The site on this bacterial toxin poses a mixed chemical problem: hydrophobic side chains from helices and strands lie among charged groups and loops with exposed backbone. A binder has to cover the nonpolar surface while finding partners for the polar atoms it buries. Here the binder is a nanobody (VHH), numbered sequentially along its chain. All structures and binding effects come from a computer model, and none is measured.

Target sequence: MKQFKWDSTKNAWLKKNRGISFEDILLDIQNGKLLDKVETSNPEKYPGQKIFIVDHDGYCVLVPHIEIDAMIFLKTLFPSRVATKIYKSMLTTASVKKGGKGDR

Starting nanobody: DVQLVESGGGLVHPGGSLRLSCAASGRTSSLLAMGWFRQAPGKDREFVAAIILIVDTTYYADSVQGRFTISRDNDKNSVYLQMNSLKPEDTAVYYCAASRNSVRPTLPSYYDYWGRGTQVTVSS

The two are predicted to dock like this:
């Protein structure tokens, strides 16, 4: 199992402002909700960065990260309507806005 | 591209054990899940076991739970299936499969790459 790391201050900010923590993402990945791993579209600005596409309660969350040996450093996360459309057939059908953690 | 090669099949008496291996080569960094499926003559291919490669979460078909163990080598692109307490109904061709996602790992349609298979025969 690779070790997941992140900045605790960033994580607290994400939980407060976006309602999703890196712990939530790790649980999703552990439960078979990792839909894809893609390269960054801007490798000059973000060298070595990859993006997890994660099903979180029926919405896609993109998770930029760096892989170094046996470690994965999670940088941030954001929901994506575009990715949610692209990966629609792979998403959990049991999660809806009013059934989840709210609108965040 | 990814290539998968199974090994370790053979003939064994009921109650015996076998260990299957699957070696992955090529662009293996894109793989997020690997699994084992089996097909007996005249039957559809069925799920046996799967593992999510980043987090080592495992899945088993009910018929093999407690008898089979899927594992992988952290330093190698290899996945293993330890099969204990083998029964005649375990007789099948066993296929290794790999996927670039980790969703619905019990469904063969979610796997992108397949090995040629290895025969397991459990008979007196």

In the starting model, CDR1 meets target L34, D36 and K37. CDR2 lies against the target's N-terminus and its I29, Q30 and F52, while CDR3 runs past target L34 and L35 toward M90 and L91. Mutations are always in the binder. Each variant is built on and compared with the reference, the best design up to that point.

Variant 1 carries N101L in CDR3, where the asparagine rests against target L35 and M90. The mutation is predicted to be strongly deleterious. The model cannot place this variant with confidence, so its contacts are unknown. Although the neighbors are hydrophobic, the asparagine's flat amide may fit or shape the loop in a way that leucine cannot.

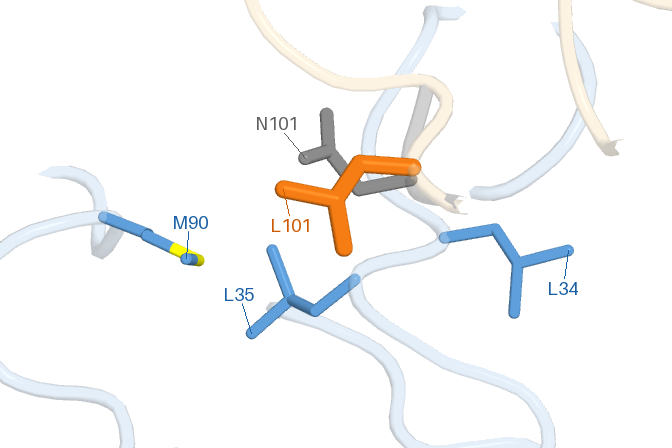
N101L beside target L34, L35 and M90, with the old side chain gray, the new one orange and the target's residues blue. Only one of the repeated predictions is pictured each time, with dashes for its possible hydrogen bonds; a bond that most other predictions lack is treated as absent in the text.

Variant 2 makes I52R in CDR2, replacing an isoleucine that only grazes target I29, Q30 and G32. Predicted binding is greatly reduced, and no reliable pose emerges. A long, charged side chain may be hard to house against this uncharged helix end.

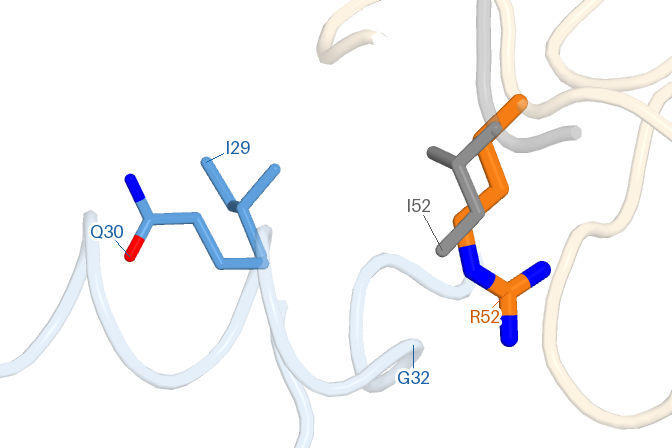
I52R with target I29, Q30 and G32.

In variant 3, R104G removes a CDR3 side chain from a residue that hydrogen-bonds to the backbone of target L91. This is computed to be unfavorable. The glycine keeps no lasting contact with the target, so the loop probably loses a tether and may also become more flexible.

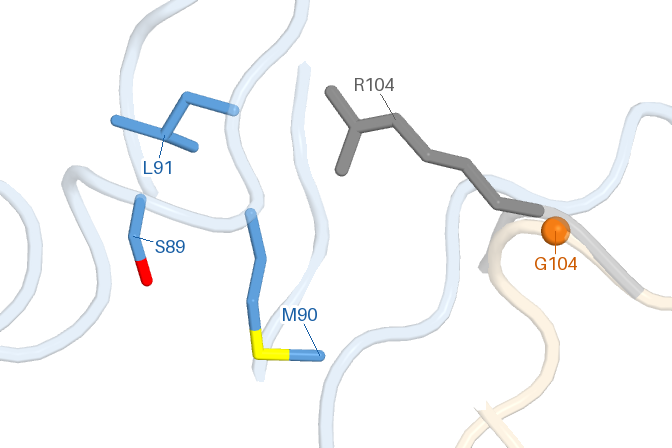
R104G with target S89, M90 and L91.

Variant 4 has I52K, at the isoleucine lying lightly against target I29, Q30 and G32. It is predicted to be severely damaging. As with arginine, the binding geometry becomes uncertain, which suggests that a long cation suits this position poorly.

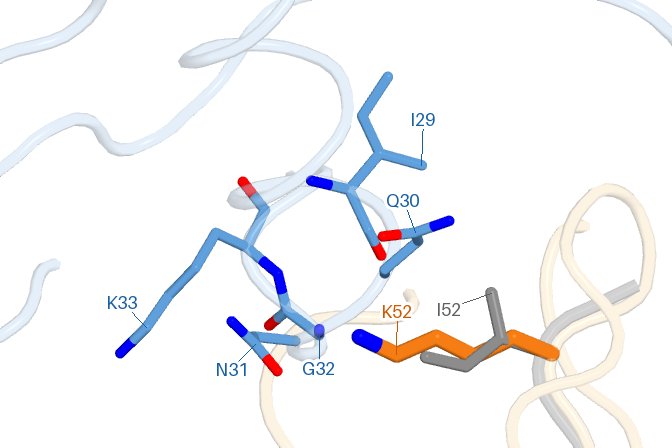
I52K, laid onto the reference pose, with target I29, Q30, N31, G32 and K33.

Variant 5 introduces V103M in CDR3, where the valine sits on target L35 and M90. Predicted binding falls steeply, and the model settles on no dependable arrangement. Methionine is also hydrophobic, so its extra length or lack of β-branching is the likelier difficulty.

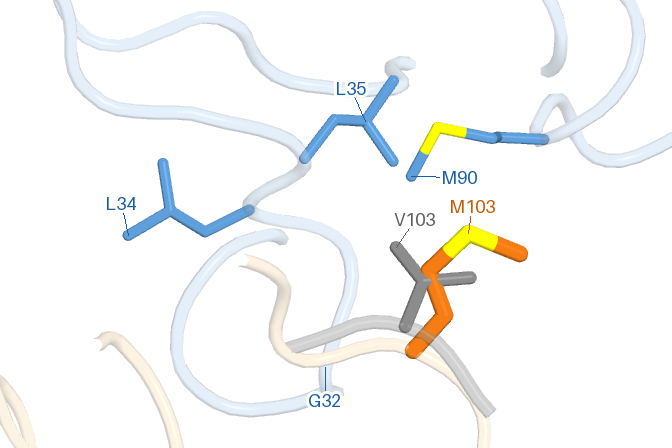
V103M with target G32, L34, L35 and M90.

The mutation in variant 6 is V55A, at a CDR2 valine nestled against target F4, I29 and Q30. It is computed to be highly unfavorable and leaves the pose unresolved. Removing two methyl groups plausibly leaves a gap on a nonpolar patch that helps seat CDR2.

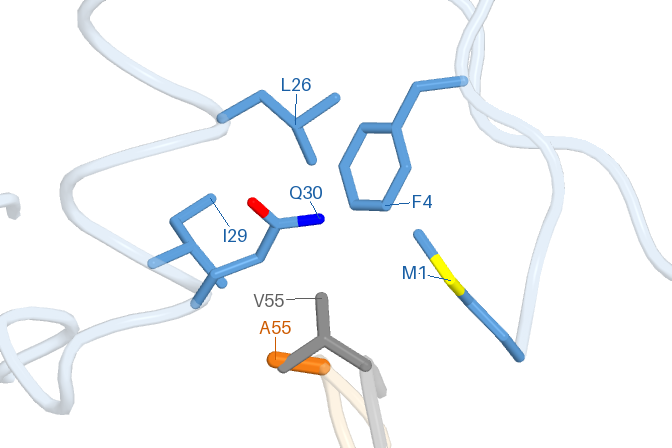
V55A, laid onto the reference pose, with target M1, F4, L26, I29 and Q30.

Variant 7 carries S102T. This CDR3 serine forms hydrogen bonds to the main chain of target L34, including one from its own backbone. The mutation is predicted to be beneficial, and the variant becomes the reference. Threonine retains those bonds, adds one to the backbone of target G32 and packs against that glycine, while binder I54 gains contact with target I29. The added methyl group may help orient the hydroxyl toward the target's main chain.

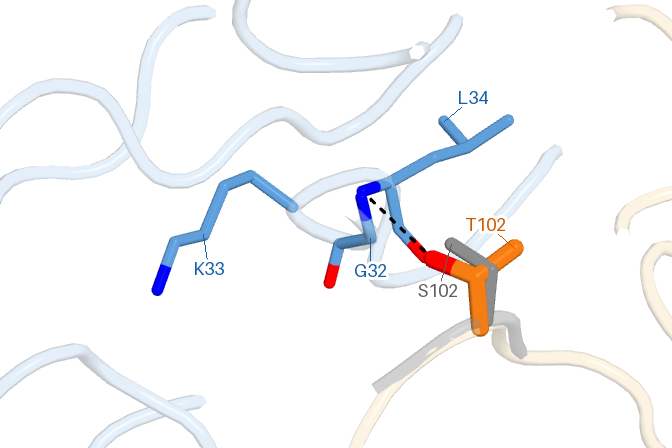
S102T with target G32, K33 and L34.

Variant 8 makes T57S in CDR2, where the threonine hydrogen-bonds to the backbone of target Q30. Predicted binding is sharply reduced. Serine makes the same bond, so the contacts do not explain the loss. The threonine's branching might help hold the loop in shape.

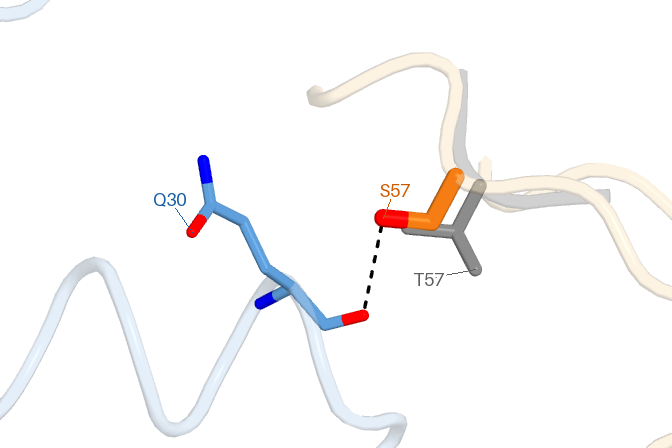
T57S with target Q30.

In variant 9, V103S replaces the valine, which in the current reference packs against target M90. The change is predicted to be very damaging. Serine only brushes target G32, L35 and M90. Taken with the methionine result, this suggests a preference for a compact hydrophobic side chain.

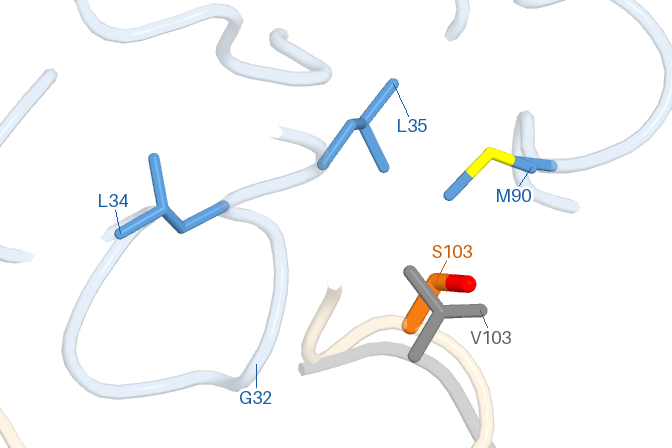
V103S with target G32, L34, L35 and M90.

Variant 10 has I54L in CDR2. The isoleucine forms a main-chain hydrogen bond with target K2 and contacts target F4, I29 and F52. Predicted binding is improved, and the mutation is carried forward. Leucine preserves the bond and the F52 contact but exchanges F4 and I29 for target K2 and I72. Branching one carbon farther out seems to give it a better reach toward the strand residues.

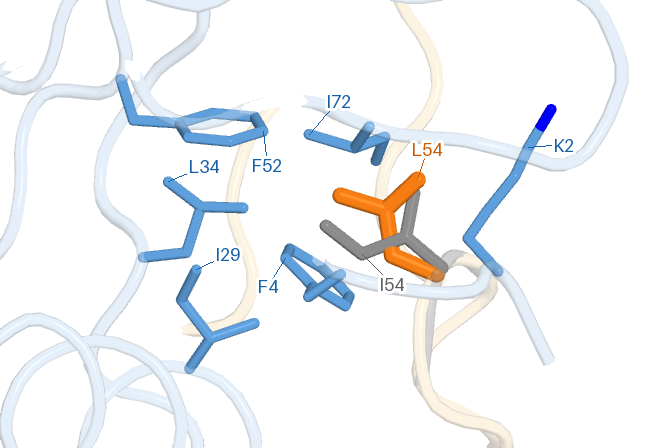
I54L with target K2, F4, I29, L34, F52 and I72.

Variant 11 applies I52R to this updated reference, whose isoleucine still skims target I29, Q30 and G32. The mutation is predicted to be strongly deleterious, again without a trustworthy pose. The changes at binder positions 54 and 102 have apparently done nothing to accommodate arginine here.

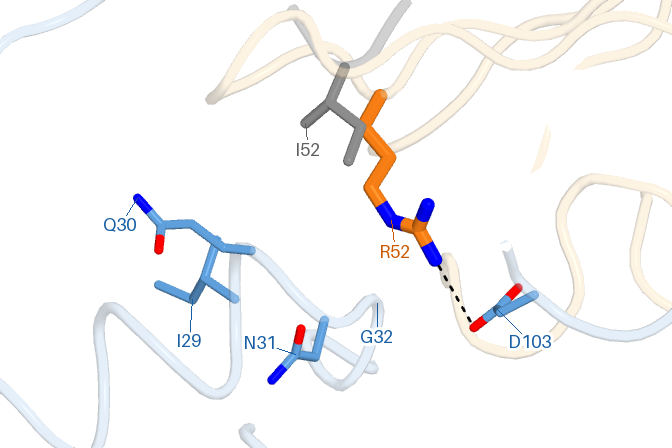
I52R with target I29, Q30, N31, G32 and D103.

Variant 12 introduces R104F, at an arginine that now makes only glancing contact with target S89, M90 and L91. It is computed to be markedly unfavorable. Phenylalanine touches S89 and M90 only lightly, and two contacts disappear elsewhere: binder L54 with target I72, and binder T102 with target L34. A rigid ring with no hydrogen-bond donor may shift how the whole nanobody sits.

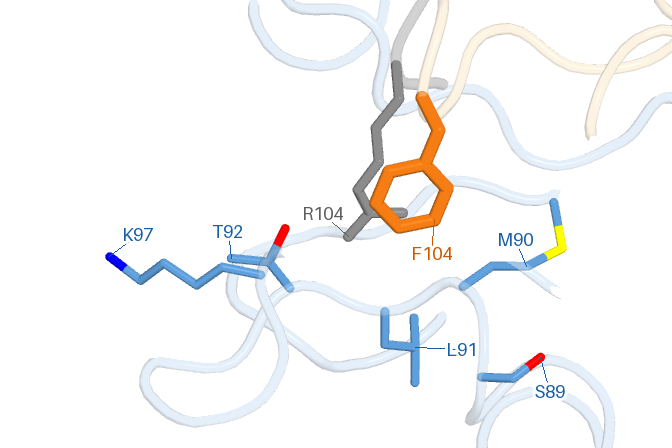
R104F with target S89, M90, L91, T92 and K97.

Variant 13 combines A33R in CDR1 with I52L in CDR2. The alanine has no persistent target contact, and the isoleucine grazes target I29, Q30 and G32. The pair is predicted to be advantageous, and both mutations enter the reference. Binder R33 also stays clear of the target, and L52 grazes the same residues as before. Elsewhere, binder R104 gains a hydrogen bond to the backbone of target S89, while binder T102 loses its packing against target L34. The benefit may come indirectly through loop positioning, and it cannot be assigned to either mutation alone.

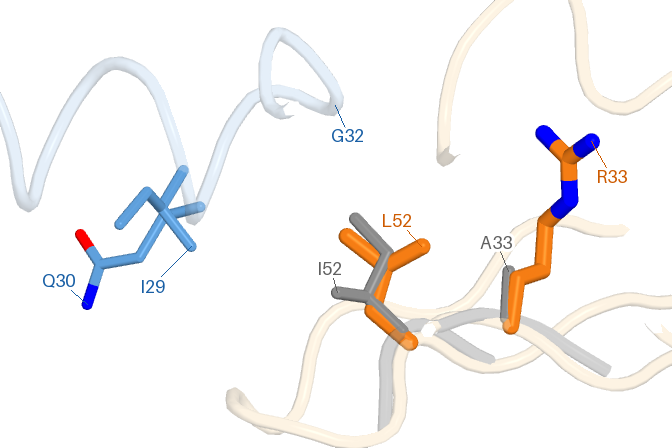
I52L and A33R with target I29, Q30 and G32.

Variant 14 carries R100K, at a CDR3 arginine that forms a salt bridge with target D36 in the reference. Predicted binding is essentially unchanged, and the arginine is kept. Lysine makes only faint contact with target L35 and D36. The salt bridge may contribute little, or a nearby positive charge may be enough.

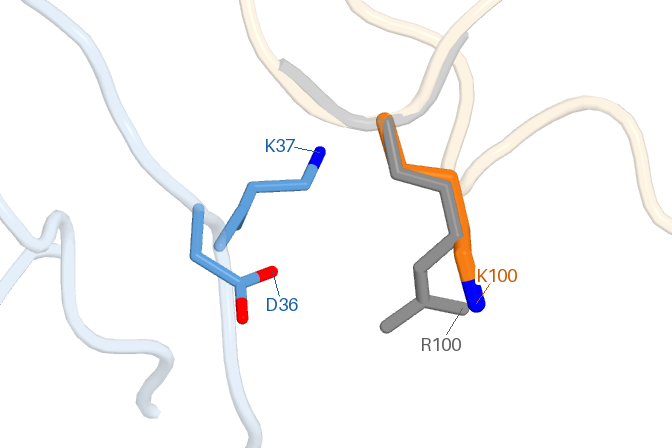
R100K with target D36 and K37.

Variant 15 pairs V55M with D56L in CDR2. The valine contacts target M1, F4, I29 and Q30, and the aspartate lies against M1 and hydrogen-bonds to its backbone. Together they are predicted to be deleterious. Methionine keeps all the valine's partners except M1, leucine touches M1 without the hydrogen bond, and binder L54 loses target I72. Either the missing polar bond or the bulkier residue at 55 could be responsible.

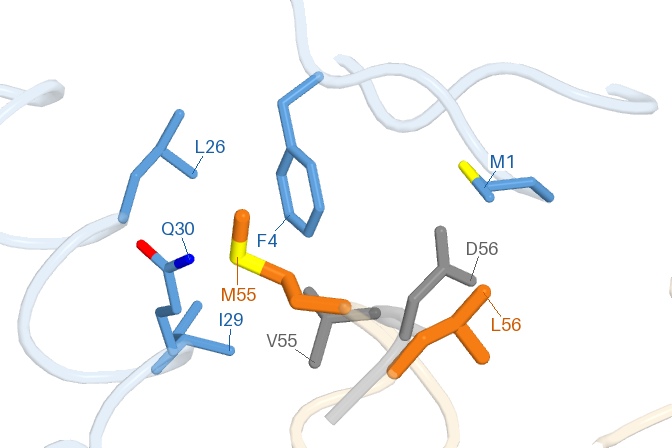
V55M and D56L with target M1, F4, L26, I29 and Q30.

Variant 16 makes D56Y and R100Y, replacing the aspartate bonded to target M1 and the arginine paired with target D36. Predicted binding is drastically reduced, and the model finds no convincing placement. Two charged groups give way to bulky rings at once, so their separate effects are unknown.

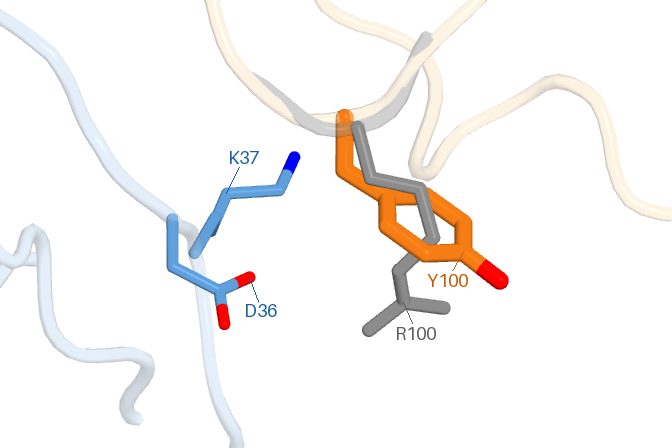
R100Y, laid onto the reference pose, with target D36 and K37.

Variant 17 has V103G and R104K. Both original residues lie against target M90, and the arginine also hydrogen-bonds to the backbone of target S89. The combination is computed to be unfavorable. Glycine merely skims target G32, and lysine holds no stable contact. Losing the hold on M90 and S89 is a likely cause, though the share of each mutation is unclear.

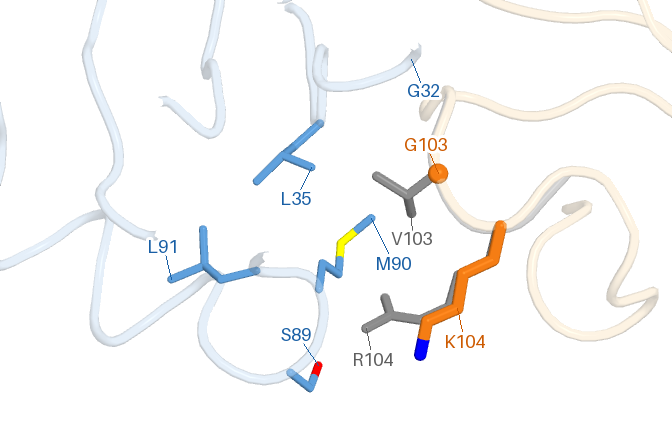
R104K and V103G with target G32, L35, S89, M90 and L91.

In variant 18, L54V replaces the leucine that bonds to the main chain of target K2 and packs against target K2, F52 and I72. It is predicted to be damaging. Valine contacts target F4 and L34 instead, and the main-chain bond is gone. It is probably too short to reach F52, which both isoleucine and leucine touch.

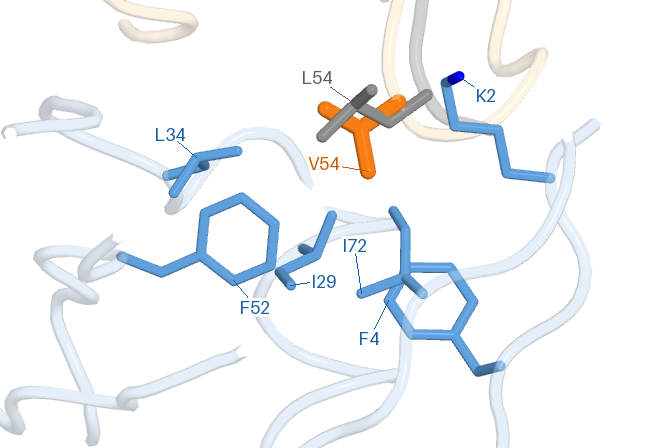
L54V with target K2, F4, I29, L34, F52 and I72.

Variant 19 combines T102S and T106Y in CDR3. Binder T102 hydrogen-bonds to the backbone of target G32 and L34 and rests on G32, while T106 has no regular target contact. The pair is predicted to be neutral, and the reference stands. Serine keeps the threonine's contacts and also packs on target L34. The tyrosine hydrogen-bonds to and lies against the target's own C-terminal R104, which binder L107 now touches too. These contacts may offset a cost of returning to serine, or both mutations may matter little in this background.

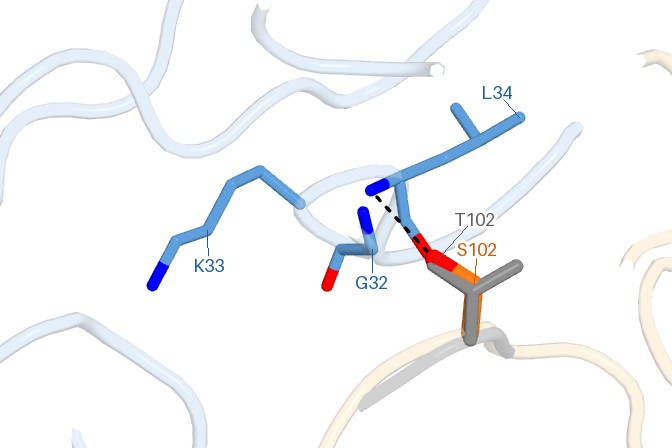
T102S with target G32, K33 and L34.

The best design overall is variant 13, which carries A33R, I52L, I54L and S102T. Its predicted binding is greatly improved over the starting nanobody, and its interface is modelled with confidence.

Final nanobody: DVQLVESGGGLVHPGGSLRLSCAASGRTSSLLRMGWFRQAPGKDREFVAAILLLVDTTYYADSVQGRFTISRDNDKNSVYLQMNSLKPEDTAVYYCAASRNTVRPTLPSYYDYWGRGTQVTVSS

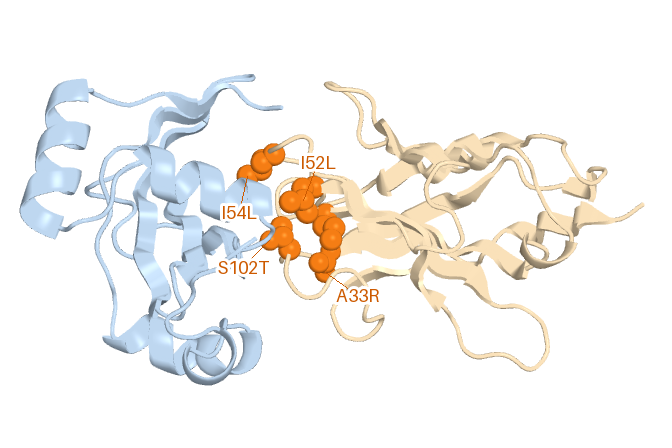
The final complex, with the target pale blue, the binder pale orange and the side chains that differ from the start as orange spheres.

The predictions favor a binder that combines closely fitted aliphatic side chains with hydrogen bonds to the target's backbone. In CDR2, they favor leucine at 54, reaching target F52 and I72 while bonding to K2, and valine at 55 on the patch around target F4 and I29. Threonine at 57 is preferred against target Q30, and aspartate at 56, bonded to target M1, is worth keeping, although it was only changed in pairs. Position 52 does well with isoleucine or leucine, the latter tested only alongside A33R.

In CDR3, the predictions favor asparagine at 101 and valine at 103 against target M90, a small hydroxyl residue at 102, preferably threonine, facing the backbone of target G32 and L34, and arginine at 104 near target S89. Either arginine or lysine serves at 100, beside target D36. The CDR1 contacts, binder S29 with target K37 and binder L32 with target L34 and D36, are present in both the starting and final designs but were not tested.

The changes to avoid, on these predictions, are a long cation at 52, smaller side chains at 54, 55 or 57, a longer or polar one at 103, and glycine or phenylalanine at 104. Added hydrophobicity is no general remedy here: leucine at 101 and the paired bulky replacements involving 56 all reduce predicted binding.